Student: The target is GroES, a bacterial co-chaperonin, and the binder is an antibody Fv. Where does the antibody sit?
Target sequence: MTNKAQLTPLEDHILIEAIEEENKTRSGILLPDNKEKPSKGRVVAVGNGKILDNGNRAPIDVKVGDIVYFTKYAPDELDVDGTKYLVIKQSSILAKQ
Starting antibody: VH: EVQLQQSGAELVRPGALVKLSCKASGFKSKSGFDHWVKQRPEQGLELIGWIYPSTGATIYDPKFQDKASITADTSSNTAYLQLSSLTSEDTAVYYCARLDLSARFYWGQGTTLTVSS VL: DIKMTQSPSSMSASLGESVTITCKASRDISDFVSWYQQKPWKSPKTLIYYGDKLADGVPSRFSGSGSGQDYSLTISSLESDDTATYYCLQYLSTDVTFGSGTKLELK

Co-folded model of the target and the binder:
Amino acid sequence: MTNKAQLTPLEDHILIEAIEEENKTRSGILLPDNKEKPSKGRVVAVGNGKILDNGNRAPIDVKVGDIVYFTKYAPDELDVDGTKYLVIKQSSILAKQ
Amino acid sequence: EVQLQQSGAELVRPGALVKLSCKASGFKSKSGFDHWVKQRPEQGLELIGWIYPSTGATIYDPKFQDKASITADTSSNTAYLQLSSLTSEDTAVYYCARLDLSARFYWGQGTTLTVSS
Amino acid sequence: DIKMTQSPSSMSASLGESVTITCKASRDISDFVSWYQQKPWKSPKTLIYYGDKLADGVPSRFSGSGSGQDYSLTISSLESDDTATYYCLQYLSTDVTFGSGTKLELK
């Protein structure tokens, strides 16, 4: 039995590990960081869904293993046992692949 | 040095149960997707399934759903593959492989399983 | 389910030559492709990850290229030790899938 000592996202929160990105053009020229481009990461945990006013839960549209895109500053960062996680609400995820 | 060290070869009877292990060492993070892959002689690789040890999330390929059980122990950085109701079709080399979140894919050395009556 | 179509299935080449092996994915996999080498009775060895990145300890005569659905492994300056089977795999999905392999023999 696997020990779940890690974070469990609540409601519609999604736990992501970021994928390293290069901030440059196709020619390899580095762009200034004043141009916001989506970040990407891989989903490692999902919540059970936002609790609605009627007590039901909204569905979660992403699953563990998905690649997702989000704006650089949308997630909160957490360090747990040397692993950096990103936590984000589902509504702040721009797209999945 | 980054390494996935798998348990030793197994020779077992049909109908038996076996548990294979894969210990990770040298990784900076204990996070990643630990995959189990089957390779029969002169065949390609077949995904059995994977586990994300930090949460225990698992996925199985449908043809292994009733054959395989994947677990992990985060304190020892070890993933396990349990195979049940063994038949001659389970004779293969079994690899663990870790997809780390820097988009790198690492392989263990493999464990040979022979199912013989 | 993302299918990886690898070609050719086999090839022969001379020492010092250059060869190129290709994989086509059934959909855009955004550089989530890895190339590995497997010799008989040996475990797979990662050569290339994330499309074009060289794995640690792998000689620079191995290179990856491509984008979208179309990816290639090029092996330059072939050595006798390069006799092996080469595979691609996609990991855009953690439900990874593998190419069928390319058996490379040196003349």

Tutor: It covers a patch of strands and loops. The heavy chain meets target E17, V44, V64 and Y85, the light chain meets I19, K40 and I67, and both reach R42. Numbering is sequential along each chain. All structures and binding changes here are predictions, not measurements.

Student: With the starting design as the template, what does heavy-chain P53A/L99V do?

Tutor: Predicted affinity is about the same, so the template stays. The old residues only graze the target, and their smaller replacements make no steady contact, so there is probably little to lose.

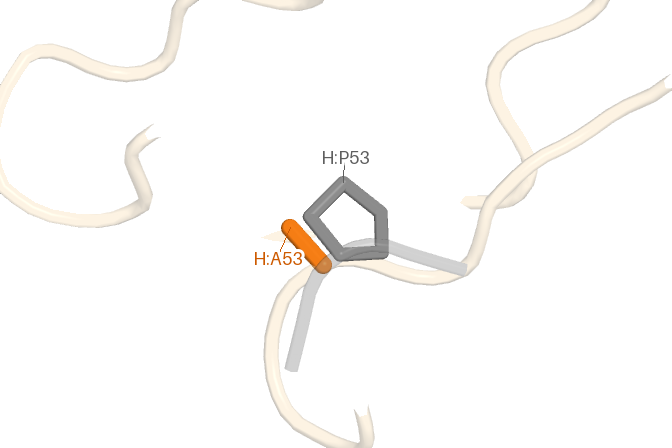
Heavy-chain P53A, with no target residue near enough to draw; close-ups show old side chains in gray, new ones in orange and target residues in blue. Only one of the repeated predictions is pictured each time, with dashes for its possible hydrogen bonds; the description keeps to bonds found in a majority of the models.

Student: What about light-chain Y50F/S93G?

Tutor: Predicted affinity is much lower, and no reliable pose emerges. Phenylalanine lacks the hydroxyl with which Y50 hydrogen-bonds to target K40. S93 only brushes target R42, but glycine may loosen its loop. Either could be responsible.

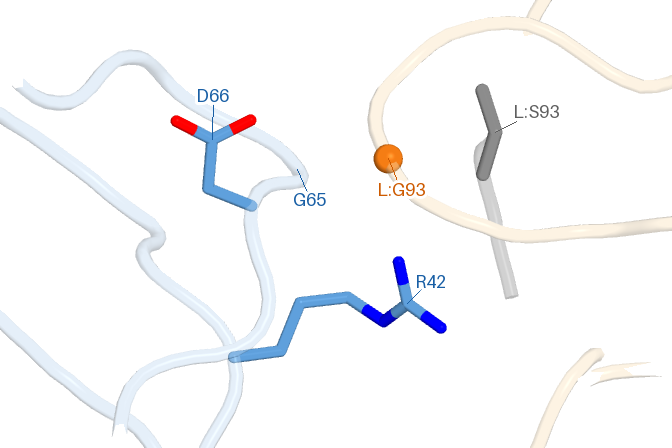
Light-chain S93G beside target R42, G65 and D66.

Student: And heavy-chain S54G with light-chain F32L?

Tutor: The pair is computed to be unfavorable, with the pose uncertain. Glycine removes the hydroxyl that bonds to target Y85, while leucine may cover the hydrophobic target residues I19 and I67 less well than the aromatic ring does.

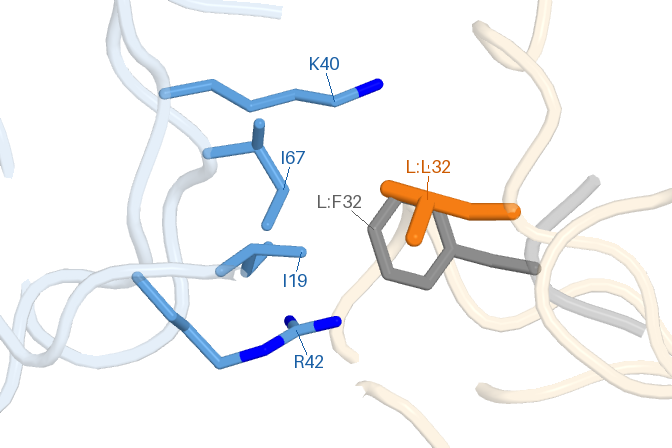
Light-chain F32L with target I19, K40, R42 and I67.

Student: How does heavy-chain Y52K/L101N fare?

Tutor: Predicted affinity is far lower, without a dependable pose. In the template, Y52 hydrogen-bonds to target E17 and rests on V44, while L101 lies against E17. Lysine might seem a match for glutamate, but both mutations sacrifice nonpolar surface, which may matter more.

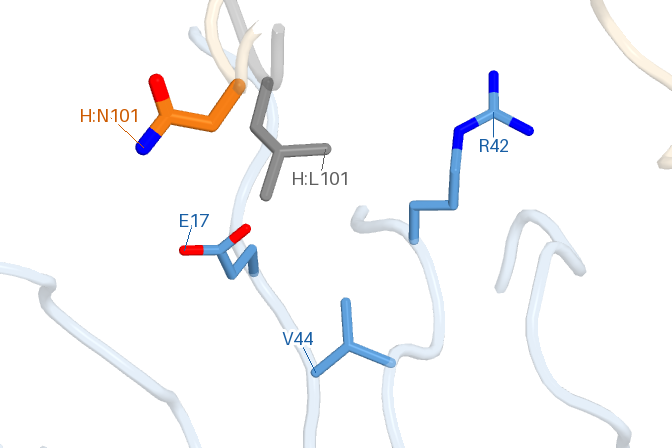
Heavy-chain L101N, overlaid on the template's pose, near target E17, R42 and V44.

Student: What happens with heavy-chain P53H and light-chain L92F?

Tutor: They are computed to be strongly unfavorable, and the antibody cannot be placed with confidence. L92 sits against target I67 and Q97, with its backbone bonded to R42. A ring might disturb that fit, though histidine also adds bulk where proline sat.

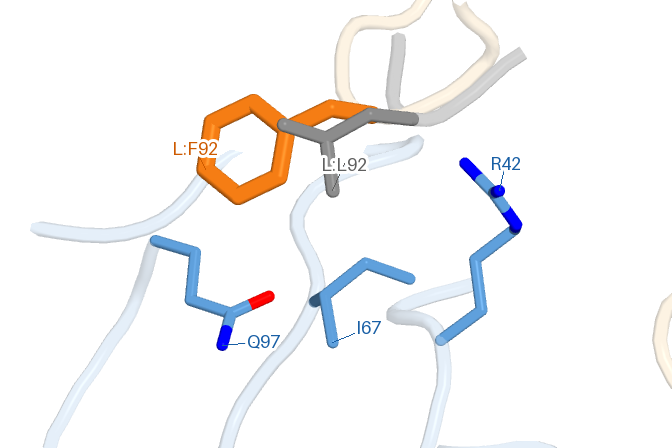
Light-chain L92F among target R42, I67 and Q97.

Student: What of heavy-chain Y52Q with light-chain S30Y?

Tutor: Predicted affinity is much lower, and the pose is unresolved. Glutamine can hydrogen-bond but has no ring to lay on target V44. Tyrosine may be too long to reproduce the bond from S30 to target Q97.

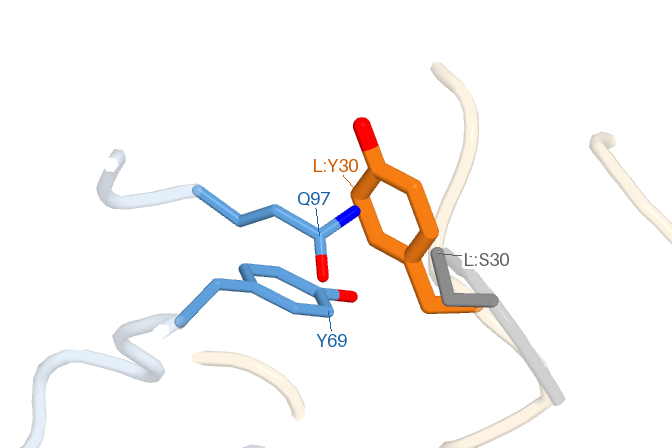
Light-chain S30Y, overlaid on the template's pose, near target Y69 and Q97.

Student: And heavy-chain S29Y with light-chain T94Q?

Tutor: This combination is computed to be unfavorable, with no trustworthy pose. S29 hydrogen-bonds to target T83, and T94 nestles against R42 and G65. Both replacements are larger, so crowding is possible.

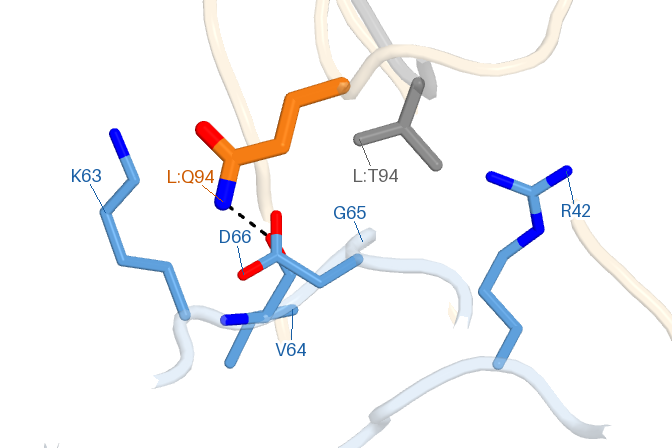
Light-chain T94Q beside target R42 and K63 through D66.

Student: What does heavy-chain S31N/L99I do?

Tutor: Predicted affinity is essentially unchanged. Asparagine keeps serine's hydrogen bond to target E17 and also leans against it, while isoleucine skims R42 as leucine does. The chemistry is largely conserved, and we keep the starting template.

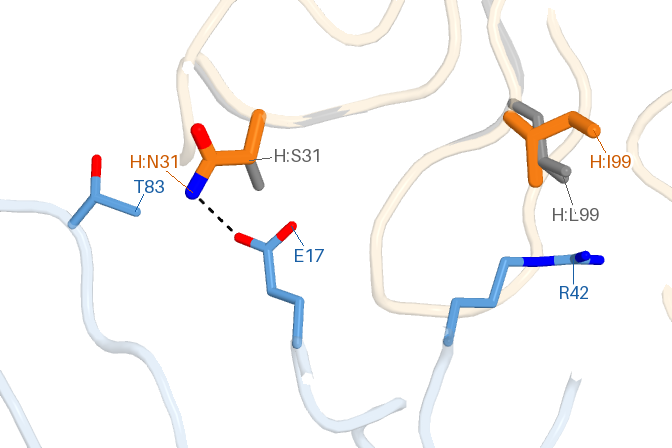
Heavy-chain S31N/L99I near target E17, R42 and T83, with the template overlaid on the new pose.

Student: How about heavy-chain T55K with light-chain Y91F?

Tutor: Predicted affinity is far lower, and no convincing pose forms. T55 lightly touches target V44 and A45, a nonpolar spot that may not suit a long, charged lysine. Y91 bonds to target R42 through its backbone, which phenylalanine could also do.

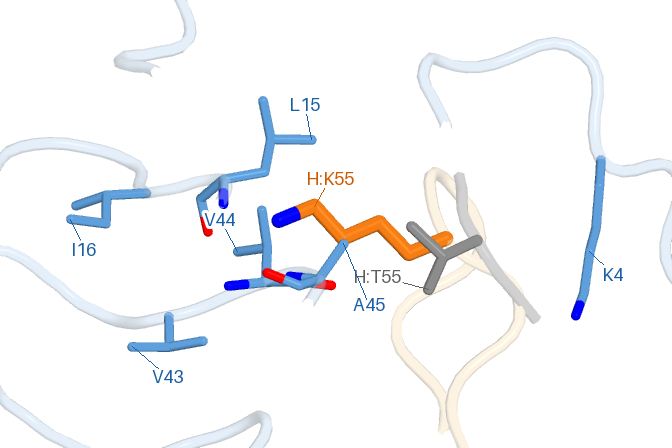
Heavy-chain T55K, overlaid on the template's pose, near target L15, V44 and A45.

Student: And light-chain Y91F with heavy-chain S29G?

Tutor: Predicted affinity holds about level, so the template stands. F91 keeps the backbone bond to target R42, while G29 loses the bond to T83. The tyrosine hydroxyl appears dispensable, which points to T55K as the likelier problem in the previous round.

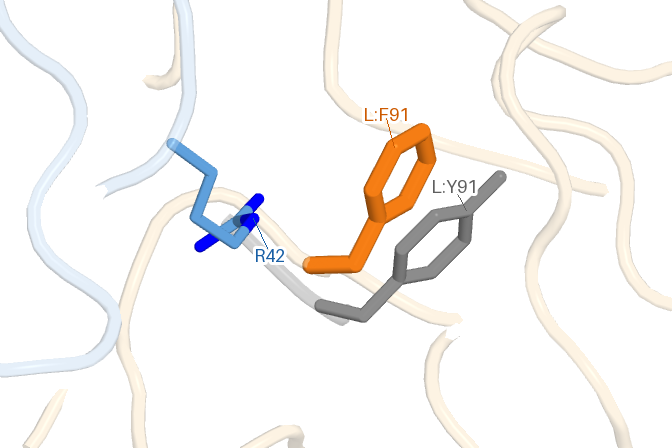
Light-chain Y91F beside target R42.

Student: What comes of heavy-chain L101P with light-chain T94P?

Tutor: Predicted affinity is higher, and this becomes the template. P101 still lies against target E17, and P94 keeps G65 but loses R42. Elsewhere, heavy-chain Y52 now also presses on E17, and T55 hydrogen-bonds to the backbone of V44. The prolines may stiffen their loops in a useful shape, though their contributions cannot be separated.

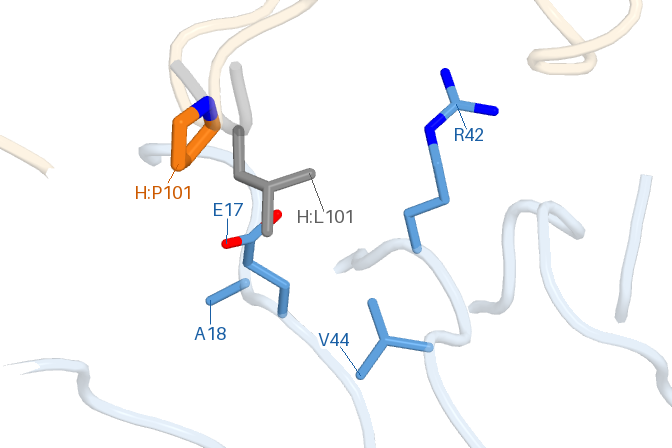
Heavy-chain L101P with target E17, A18, R42 and V44.

Student: On that template, what does heavy-chain P53I/L99F do?

Tutor: It is computed to be unfavorable. F99 presses on target R42, which leucine only brushes, and I53 makes no steady contact. However, heavy-chain S31 loses its bond to target E17, and T55 its bond to V44. The extra bulk may shift neighboring loops.

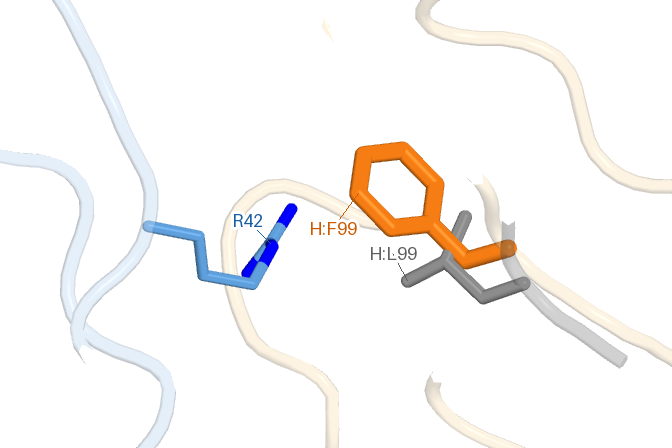
Heavy-chain L99F beside target R42.

Student: And heavy-chain Y52V with light-chain D31S?

Tutor: Predicted affinity barely moves, and the template is retained. Valine keeps target V44 but gives up E17 and Y85, while serine loses aspartate's salt bridge to R26. New contacts from heavy-chain S31 and G32 to E17 may compensate. Given the lysine and glutamine rounds, nonpolar contact with V44 may be what matters most at position 52.

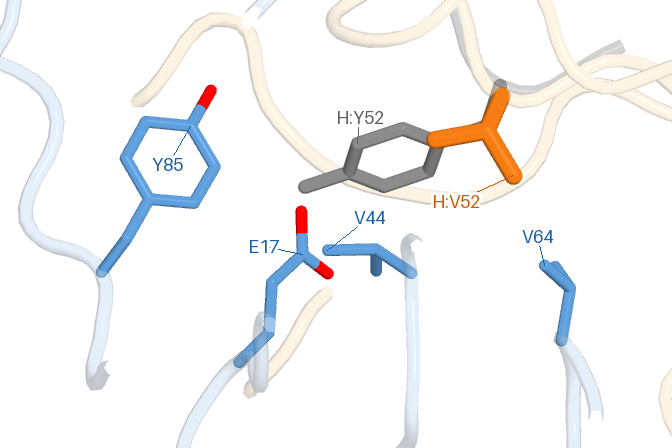
Heavy-chain Y52V with target E17, V44, V64 and Y85.

Student: How does light-chain L92I/P94Y turn out?

Tutor: Predicted affinity is lower, despite some new heavy-chain contacts. I92 keeps target Q97 but loses I67 and the backbone bond to R42, while Y94 reaches K63 instead of G65. Branching closer to the backbone and replacing proline with a large side chain could each reshape this loop.

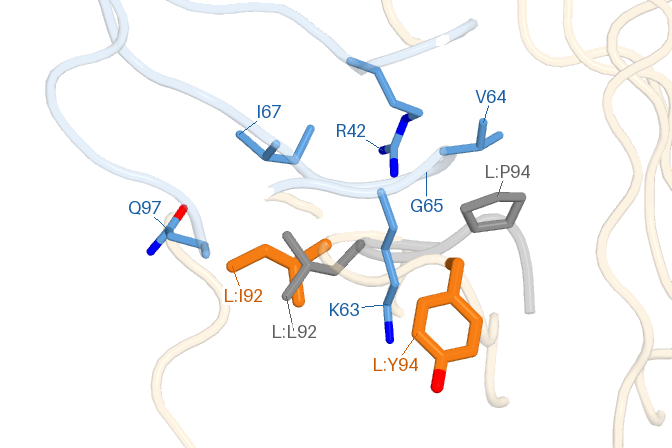
Light-chain L92I/P94Y with target R42, K63, G65, I67 and Q97.

Student: What about heavy-chain K30G/A103Q?

Tutor: The pair is computed to be favorable and is carried forward as the template. Neither old residue has a steady target contact. Now the G30 backbone hydrogen-bonds to target T83, perhaps helped by glycine's flexibility, and the longer Q103 reaches I19. Heavy-chain T55 also settles against V44 and A45, and light-chain P94 against R42. Either mutation could supply the gain.

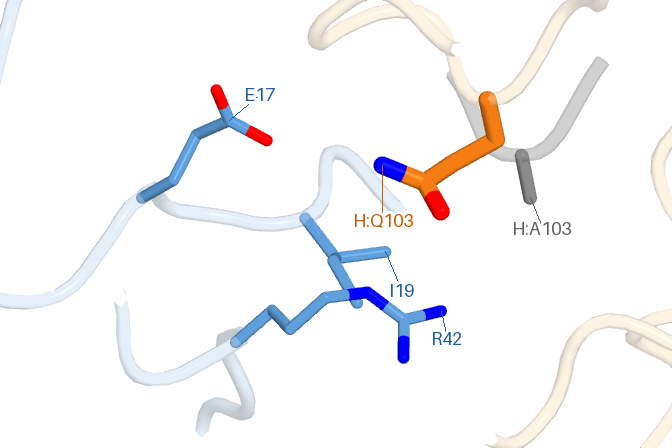
Heavy-chain A103Q near target E17, I19 and R42.

Student: What does heavy-chain S29F/S54G do from there?

Tutor: Predicted affinity is about the same, so neither is adopted. S29 only grazes target T83, and F29 finds no steady partner. G54 loses serine's backbone bond to L7 but bonds to Y85 through its own backbone. That tolerance casts suspicion on light-chain F32L in the earlier S54G pairing, although the template differs.

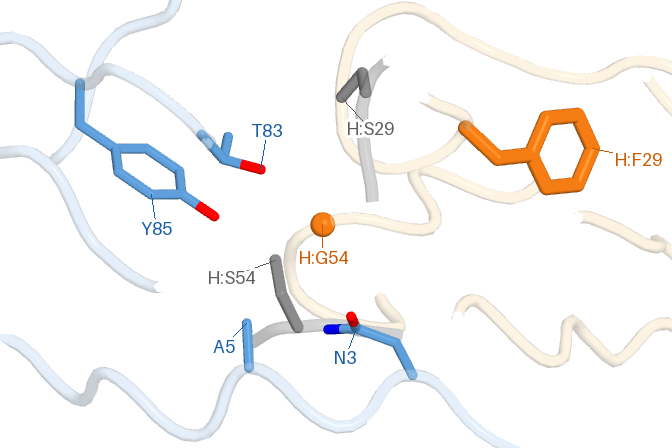
Heavy-chain S29F/S54G near target N3, A5, T83 and Y85.

Student: And heavy-chain S29F with light-chain G51A?

Tutor: Here predicted affinity is lower, and the template stays. F29 lies against target K4 and makes a backbone bond to T83, while light-chain position 51 has no steady contact before or after. Heavy-chain G30 loses T83 and T55 loses A45, but both also happen in the previous round, so contacts do not explain the drop. Alanine may strain a turn that suits glycine.

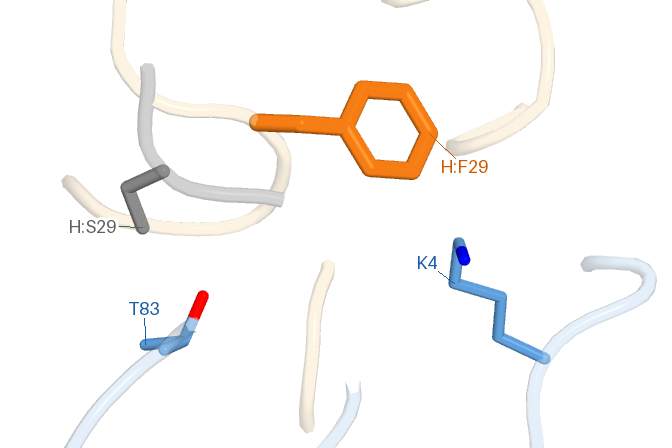
Heavy-chain S29F beside target K4 and T83.

Student: What happens with light-chain D31Y/Y50S?

Tutor: Predicted affinity shows no real change, so the template remains. Y31 rests on target R26, which aspartate now only brushes. S50 gives up the bond to K40 and makes a backbone bond to R26. The K40 bond thus looks replaceable, so its loss alone may not explain the Y50F/S93G result.

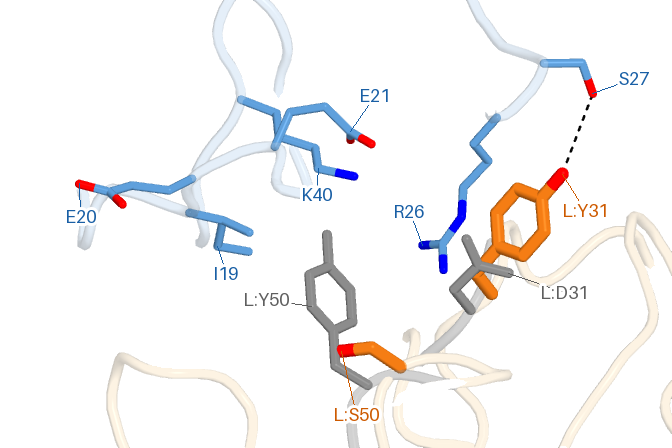
Light-chain D31Y/Y50S near target I19, E21, R26 and K40.

Student: Which design is best overall?

Tutor: The one with heavy-chain K30G/L101P/A103Q and light-chain T94P. Its predicted affinity is much higher than the starting design's, and confidence in its modelled interface is moderate.
Final sequence: VH: EVQLQQSGAELVRPGALVKLSCKASGFKSGSGFDHWVKQRPEQGLELIGWIYPSTGATIYDPKFQDKASITADTSSNTAYLQLSSLTSEDTAVYYCARLDPSQRFYWGQGTTLTVSS VL: DIKMTQSPSSMSASLGESVTITCKASRDISDFVSWYQQKPWKSPKTLIYYGDKLADGVPSRFSGSGSGQDYSLTISSLESDDTATYYCLQYLSPDVTFGSGTKLELK

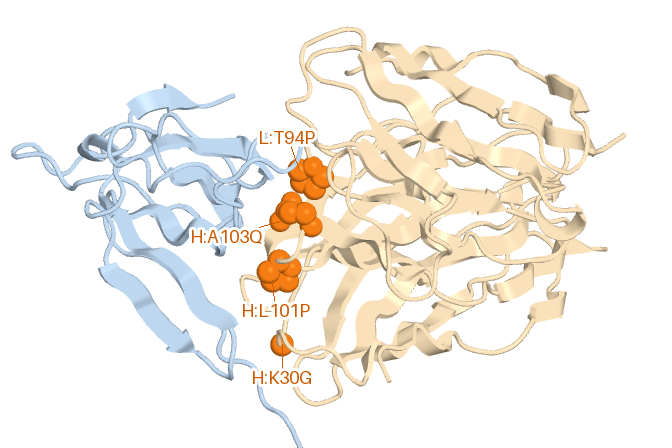
The whole final complex, with the target pale blue, the binder pale orange and side chains that differ from the start as orange spheres.

Student: So what does this target want from a binder?

Tutor: The predictions favor nonpolar cover for its hydrophobic residues, with hydrogen bonds around them, though paired mutations make each assignment tentative. In the heavy chain, that means F33 and a tyrosine or valine at 52 over target V44, W50 on V64, and a small T55 beside V44 and A45. Target E17 takes nonpolar contact from P101 and a hydrogen bond from Y52. Glycine at 30 with glutamine at 103 extends the interface to target T83 and I19.

In the light chain, they favor an aromatic F32 over target I19 and I67, a small polar S30 for Q97, and a compact proline at 94 by G65. Target R42 is held by the backbones of 91 and 92, with tyrosine or phenylalanine at the first and leucine at the second. At the edge, acidic D52 pairs with target R26 and basic K53 with E22.

The predictions argue against lysine at heavy-chain 55, long polar side chains at heavy-chain 52, and added bulk at heavy-chain 53 and 99 or light-chain 92 and 94. An added contact is worth little if it displaces those already in place.